# Side-chain swaps in a nanobody against UPF0260 protein ENM98_02175

The target is UPF0260 protein ENM98_02175, from Pseudomonadota.

Target sequence: MTDQSDKSPFWEVKRLSEMSPTEWESLCDGCAKCCLQKLEDLDGAVYYTDLACHLLDADCCQCTDYQNRQQRVPSCVMLTPEDVDRFDWLPPTCSYRRIAEGRGLPAWHPLITGDATSTRSSGFSVQGRALVLAQPLDSSTDVDWEAHLVDWPLEESA

Starting nanobody, numbered sequentially along the chain: QVQLQESGGGSVQAGGSLTLSCAASGYTFSNYTMGWFRQAPGKENEGVAAISPSGRRTTYADSVKGRFTISRDNAKDTVYLRMNSLKPEDTAIYYCASKPFLIDYEGRKIYWGQGTQVTVSS

Computed backbone of the complex, before any changes:
Amino acid sequence: MTDQSDKSPFWEVKRLSEMSPTEWESLCDGCAKCCLQKLEDLDGAVYYTDLACHLLDADCCQCTDYQNRQQRVPSCVMLTPEDVDRFDWLPPTCSYRRIAEGRGLPAWHPLITGDATSTRSSGFSVQGRALVLAQPLDSSTDVDWEAHLVDWPLEESA
Amino acid sequence: QVQLQESGGGSVQAGGSLTLSCAASGYTFSNYTMGWFRQAPGKENEGVAAISPSGRRTTYADSVKGRFTISRDNAKDTVYLRMNSLKPEDTAIYYCASKPFLIDYEGRKIYWGQGTQVTVSS
């Protein structure tokens, strides 16, 4: 029989709460948009800046200290399956939001392409567009956040 | 402790003007979006106006646009609502509201004042 060719990808058959930690982490497309500072006004509308967490390597779109990110940046949000009500602030291209909304993974996702760089090479990451803060957010008190508002993190297209 | 204290409410005849003030304390005022909400008897709370931390972005409910002006003075930690051409429909309790501009899960909370009554008579 065809036991090794039966391909039901876990993201098509499992709920987010049913995924293993390895499966959960592999869903991340590596876009690094979640490392951009976000703003919210009184009516709950979410806006993005192009200013990123000081720990982000914006060229490879990776946290420079992922294992200790919560210790280094206490405000860093680690998404869990139980955070479904928080998904409304994620970019529409984020895998966790797409899966929660039943939209599957896009064709450029590394799990689809087999290429770890495909998010960046397809233009869906922060690469070339993010400005990394020199200091932790708590020390960045003189930043003119409103001057850094951008629309591209919330766009469905590259 | 974050505290918001409204003032300037009162009674006025239709067509008149009032200016509401809201003094803020207990936090860094310039990091917060400020706004005014109102609640008339038997109605839901509605947003009236909001102003960004720098004052560069303002929004208004359609029902007050052109008649109301929101402004802020970051040196005095105060937000204002200037209300012109008042109508009986503007009668409500007006609440000052404050929200951190940056999303930080600890900072998504809205802080509210106690409210000030505005009554517009025919």

Every structure and binding outcome here is a computed prediction, not a measurement.

## E106Y

In the starting design, our reference for now, E106 sits in the binder's CDR3 loop and has no lasting contact with the target. Does tyrosine here improve binding?

No, predicted binding stays about the same, and the reference stands. Y106 finds no steady partner either. Nearby, the binder's D104 gains a hydrogen bond to the backbone of target K38 while I103 and Y105 lose some packing, changes that may offset each other.

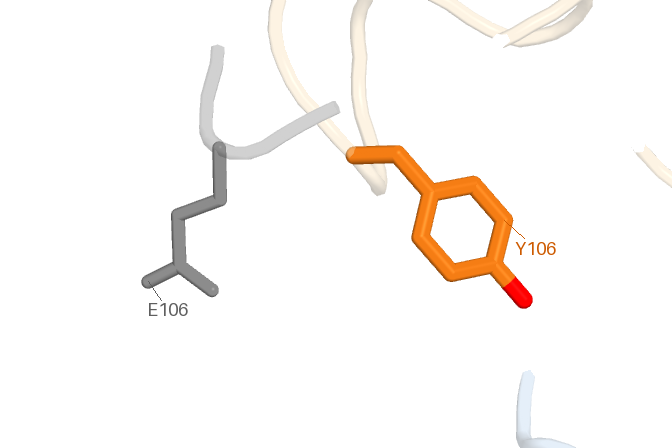
E106Y, with no target residue near enough to draw; the close-ups show old side chains in gray, new ones in orange and target residues in blue. Dashes in these pictures mark polar contacts in a single prediction; the description keeps to bonds found in a majority of the models.

## K99H and L102M

In CDR3, K99 forms a salt bridge with target E40, hydrogen-bonds to the backbone of D41 and rests against L42. The binder's L102 lies against target Q37, L39 and W145. Do histidine and methionine raise, lower or preserve binding?

They lower predicted binding sharply and are dropped. The variant cannot be placed reliably on the target. Histidine is shorter than lysine and mostly uncharged, so it may forfeit the salt bridge, but either swap could be responsible.

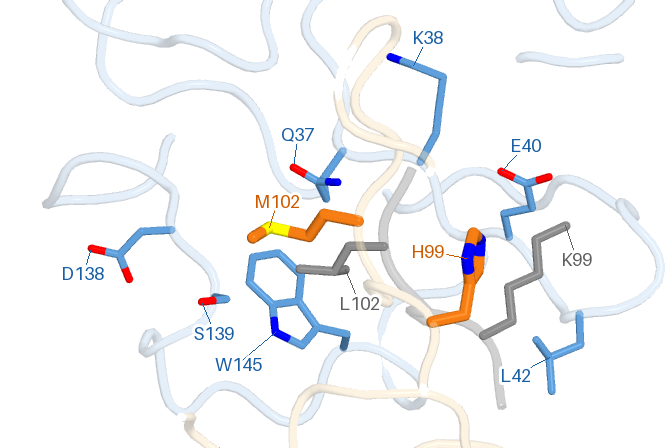
K99H and L102M near target Q37, E40, L42 and W145.

## S54D and R57E

In CDR2, S54 hydrogen-bonds to target E146 through both side chain and backbone, and R57 forms a salt bridge with target D41. What verdict describes the effect of making both acidic?

Decline, and the predicted loss is large, so the reference stays. No trustworthy arrangement of the complex emerges. Both swaps put negative charge where an acidic target residue was the partner, making repulsion a likely cause, though their effects cannot be separated.

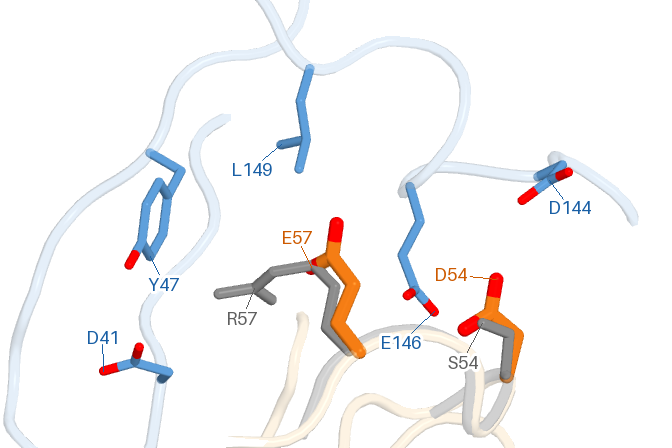
S54D and R57E, overlaid on the reference pose near target D41, D144 and E146.

## I103L

I103 in CDR3 makes a backbone-to-backbone hydrogen bond with target K38 and nestles against K38, L39, E40 and V46, all strand residues. Does leucine impair binding?

No, predicted binding improves, and this becomes the reference. L103 keeps those contacts and also reaches target W89, which the binder's Y105 gives up. Leucine branches farther from the backbone than isoleucine, which probably lets it fit against the tryptophan ring.

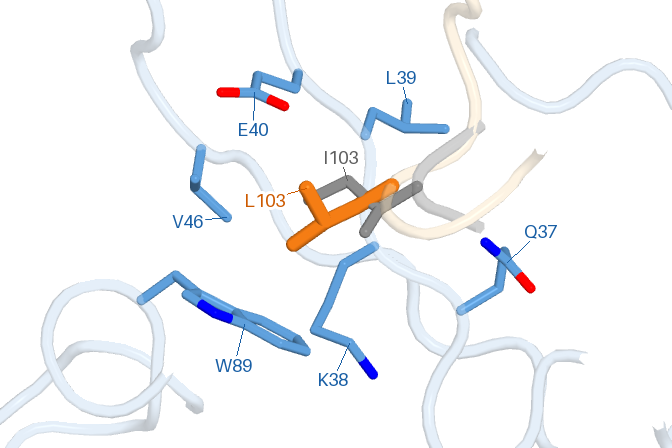
I103L among target K38, L39, E40, V46 and W89.

## E106Y with L103 in place

The binder's E106 still lacks a regular partner in this reference. Does tyrosine strengthen binding in this setting?

No, the prediction is essentially unchanged, and E106 stays. Y106 now hydrogen-bonds to target Q70, and the binder's Y105 regains contact with W89. An exposed hydrogen bond often just replaces one with water, which may be why it adds so little.

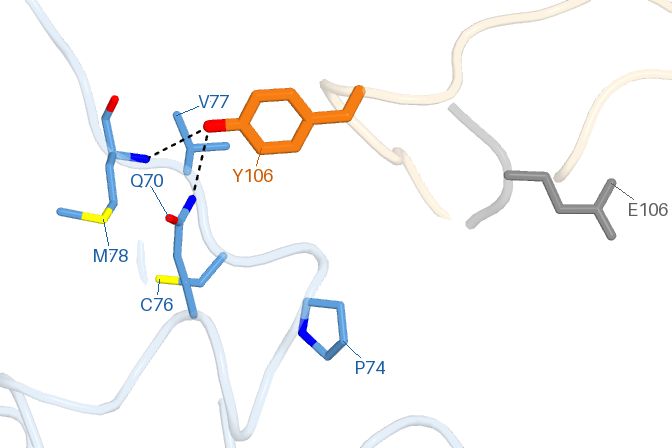
E106Y near target Q70, P74 and V77, with the earlier binder overlaid on the variant's pose.

## L103Y

Consider tyrosine in place of the binder's L103, which holds the backbone of target K38 and touches L39, E40, V46 and W89. Is binding raised, lowered or preserved?

Raised, according to the prediction, so Y103 enters the reference. It keeps leucine's contacts and adds a hydrogen bond to W89. Elsewhere, the binder's Y105 picks up target Q70 and F87, and R57 meets L149, while K99 loses its bond to the D41 backbone. A broad ring with a polar tip seems to suit this site, supplying both packing and a hydrogen bond.

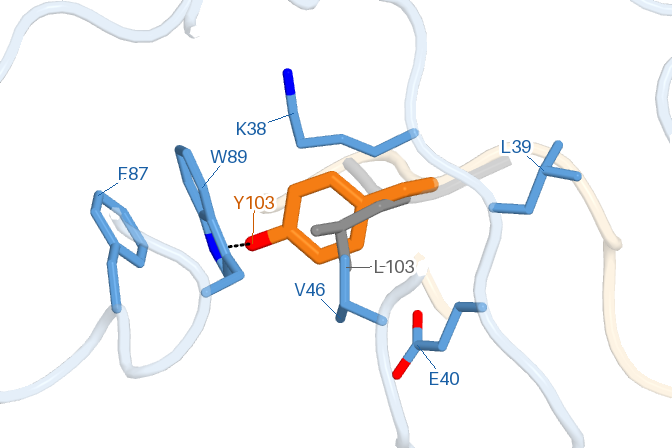
L103Y beside target K38, V46, F87 and W89.

## T33V and G35F

In CDR1, T33 only brushes target E40, D41 and L42, and G35 just grazes L42. What do valine and phenylalanine do to binding?

Decline is the prediction, and the pair is set aside. V33 settles against L42, but F35 still hardly reaches it. The binder's R56 and R57 gain salt bridges, while K99 loses its packing with L42 and Y103 with E40. A ring replacing glycine may crowd CDR3, although this step isolates neither swap.

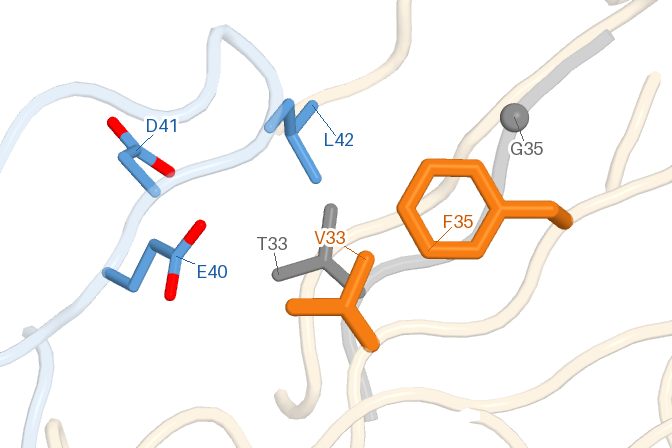
T33V and G35F near target E40, D41 and L42.

## L102V

The binder's L102 now leans on target Q37, L137 and W145. Does the smaller valine impair binding?

No, predicted binding is left intact, and without a gain the reference keeps leucine. V102 lets go of Q37 but retains L137 and W145, suggesting that the nonpolar contacts matter most here.

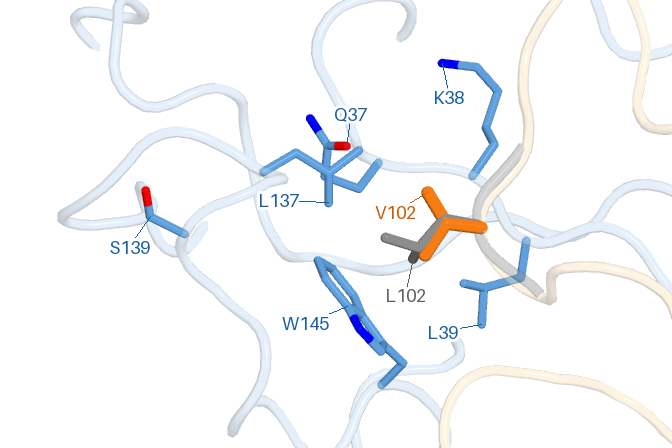
L102V beside target Q37, L137 and W145.

## Y103S

The binder's Y103 spans target K38, L39, E40 and V46 and hydrogen-bonds to W89. Does serine, a hydroxyl without the ring, make binding better?

No, the variant is predicted to bind worse and is discarded. S103 keeps the K38 backbone bond and adds a hydrogen bond to E40, but falls short of V46 and W89. The binder's Y105 also loses its bond to target Q70. One new polar contact apparently cannot repay the missing bulk.

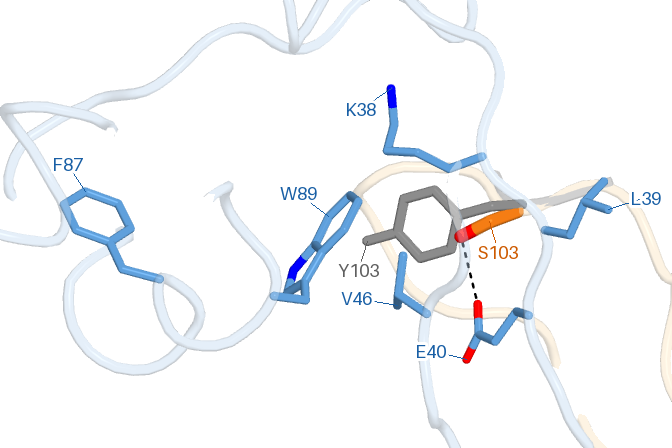
Y103S among target K38, E40, V46 and W89.

## P53R

Consider arginine at P53, a CDR2 residue that only skims target E146 and lies between the binder's S52 and S54. Does binding rise, fall or hold?

It falls steeply in the prediction, so proline stays. R53 makes only glancing contact with target V143, W145 and E146, forming no salt bridge, and the binder's R57 loses L149. Proline restricts the backbone, so it may help by shaping the loop.

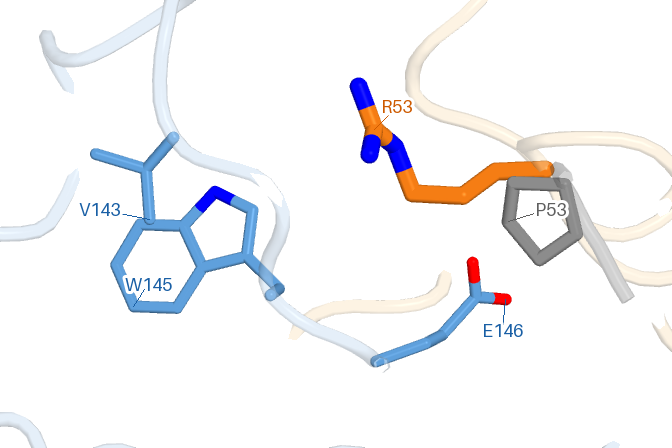
P53R near target V143, W145 and E146.

## P53L

This step gives the binder a nonpolar leucine in place of P53 and its faint contact with target E146. Which word sums up the effect on binding?

Decline, by a wide predicted margin, and the reference is unchanged. L53 rests against target W145 and bonds to E146 through its backbone, and the binder's R56 gains a salt bridge to E146, while Y105 loses Q70. These mostly added contacts do not explain the drop; losing proline's rigidity might.

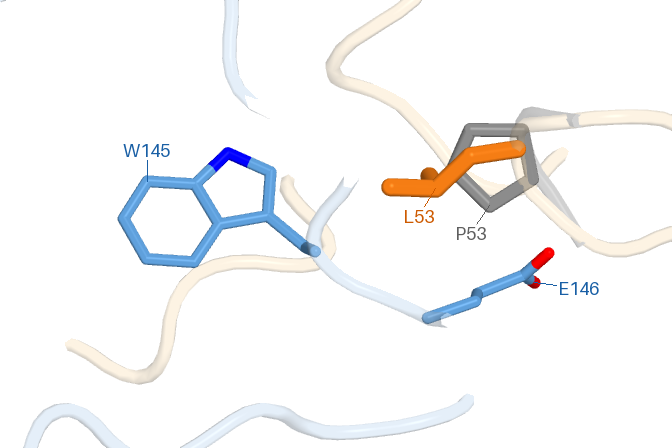
P53L beside target W145 and E146.

## A97V and K99W

At the base of CDR3, A97 is just within reach of target L42, while K99 lies against L42 and forms the salt bridge with E40. Do valine and tryptophan impair binding?

Yes, predicted binding is severely impaired, and neither is kept. Both new residues lack steady target contacts, and the binder's R57, Y103 and Y105 each lose one. As with the histidine variant, removing lysine's charge is a plausible cause, but again a second swap clouds the reading.

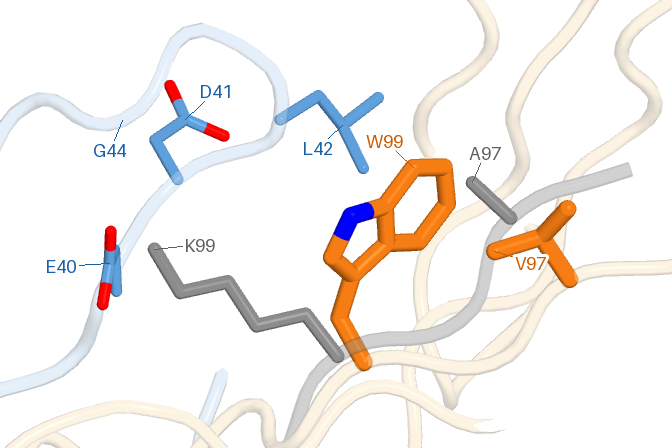
A97V and K99W near target E40, D41, L42 and G44.

## L102S

The binder's L102 touches target Q37, L137 and W145. Does a small, polar serine help binding?

No, predicted binding is far weaker, and leucine remains. The binder shifts on the target: S102 makes backbone hydrogen bonds with Q37 and K38, while the backbone bonds from binder F101 to target E40 and from Y103 to K38 disappear. Since valine was tolerated, nonpolar packing here probably keeps CDR3 aligned with the target strand.

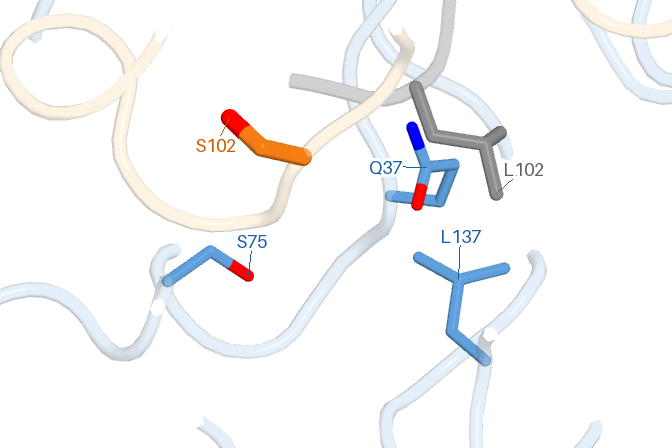
L102S near target Q37, S75 and L137, with the earlier binder overlaid on the variant's pose.

## D104I

Consider isoleucine in place of D104, a CDR3 residue in slight contact with target S75. Does the swap raise, lower or preserve binding?

It lowers predicted binding and is not adopted. I104 has no consistent partner, and the binder's Y105 loses its bond to target Q70. Aspartate may support the local loop shape, though the contacts offer little evidence.

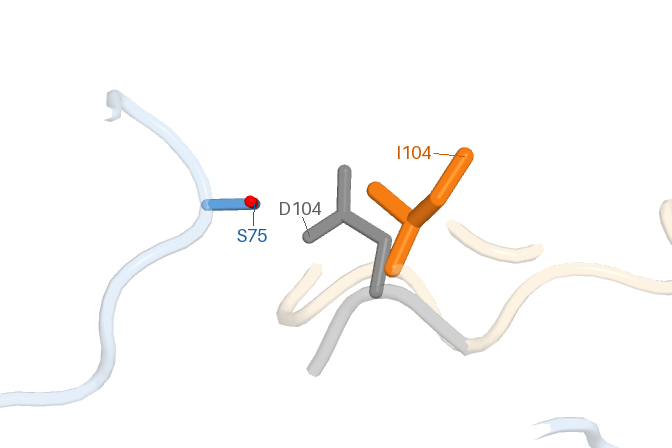
D104I near target S75.

## P53N

Here asparagine replaces the binder's P53, at the edge of target E146. What is the consequence for binding?

Decline, though the predicted loss is milder than with arginine or leucine, and proline is retained. N53 likewise only skims E146, and the binder's R57 loses L149. All three replacements fit the idea that this loop benefits from proline's rigidity and has little room for bulk.

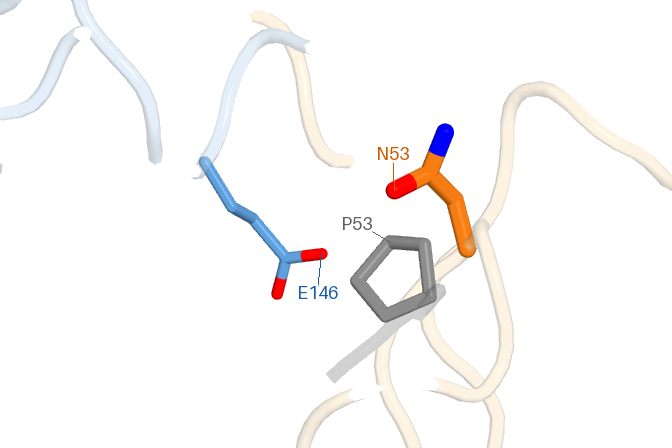
P53N beside target E146.

## Y103R

The binder's Y103 covers target V46 and W89, hydrogen-bonds to the latter and lies alongside acidic E40. Does arginine harm binding?

Yes, predicted binding suffers badly, so tyrosine stays. R103 touches the same residues and adds a salt bridge with E40 and a backbone bond to Q37, but the hydrogen bond to W89 goes, as does that between binder Y105 and target Q70. The contacts alone hardly explain so large a loss. Burying a charge beside V46 and W89 may be costly.

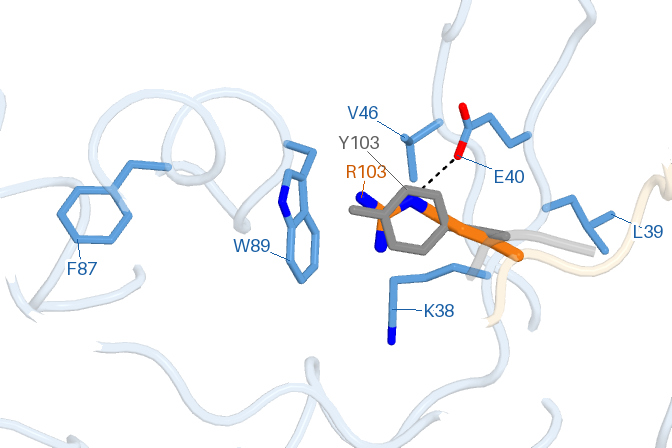
Y103R among target K38, E40, V46 and W89.

## T33V and F101Y

T33 in CDR1 lightly touches target E40, D41 and L42. F101 in CDR3 lies against target L39 and E146 and pairs its backbone with that of E40. Do valine and tyrosine make the nanobody bind better?

Yes, predicted binding goes up, and both join the reference. V33 sits against L42, Y101 keeps the old contacts and adds packing with E40, and the binder's K99 recovers its bond to the D41 backbone. Valine plausibly suits a leucine neighbour, and tyrosine a partly polar surface, but neither was tested alone.

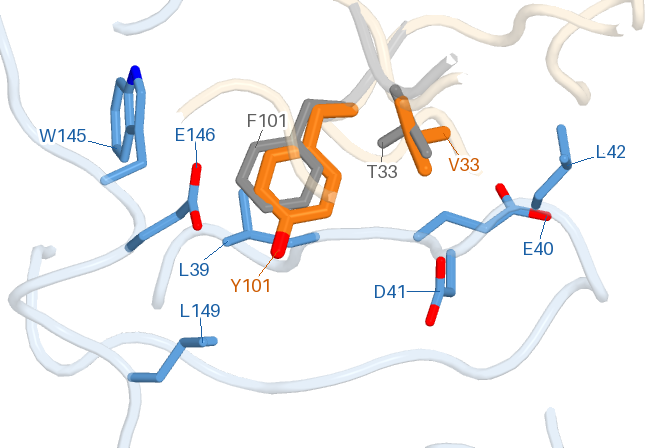
T33V and F101Y near target L39, E40, L42 and E146.

## What this target wants from a binder

The best design carries T33V, F101Y and I103Y, and is predicted to bind far better than the starting nanobody.

Final sequence: QVQLQESGGGSVQAGGSLTLSCAASGYTFSNYVMGWFRQAPGKENEGVAAISPSGRRTTYADSVKGRFTISRDNAKDTVYLRMNSLKPEDTAIYYCASKPYLYDYEGRKIYWGQGTQVTVSS

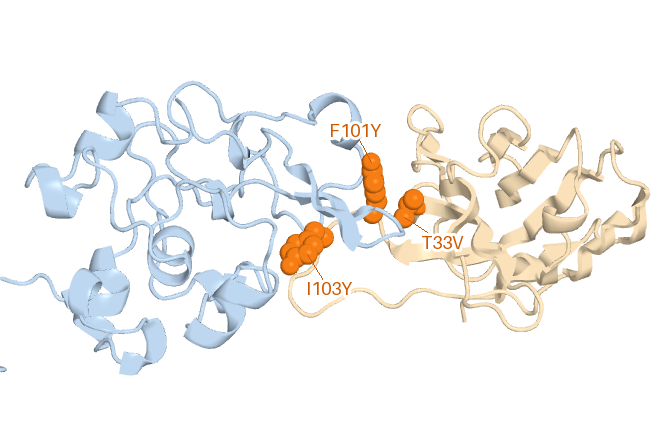
The whole final complex, with the target in pale blue, the binder in pale orange and the side chains changed from the start as orange spheres.

The predictions favor a CDR3 laid along the target strand from K38 to D41, anchored by backbone bonds from binder positions 101 and 103. Position 103 does best with a large, uncharged side chain reaching target V46 and W89: tyrosine leads, then leucine, then isoleucine. Position 102 suits leucine or valine against target W145. The best design also has an aromatic ring at 101, valine at 33 against target L42, and Y105 against target V77 and F87.

The acidic surface appears to want complementary partners: binder K99 for target E40, R56 for D144, and serines at 52 and 54 for E146. Binder P53 and D104 are worth keeping despite their scant contact, whereas tyrosine at 106 offers no predicted gain.

The predictions disfavor serine at 102, serine or arginine at 103, and the paired swaps that acidify CDR2, remove K99 or put a ring at 35. An added hydrogen bond or salt bridge is no guarantee of better predicted binding, especially if it costs nonpolar packing or disturbs a loop.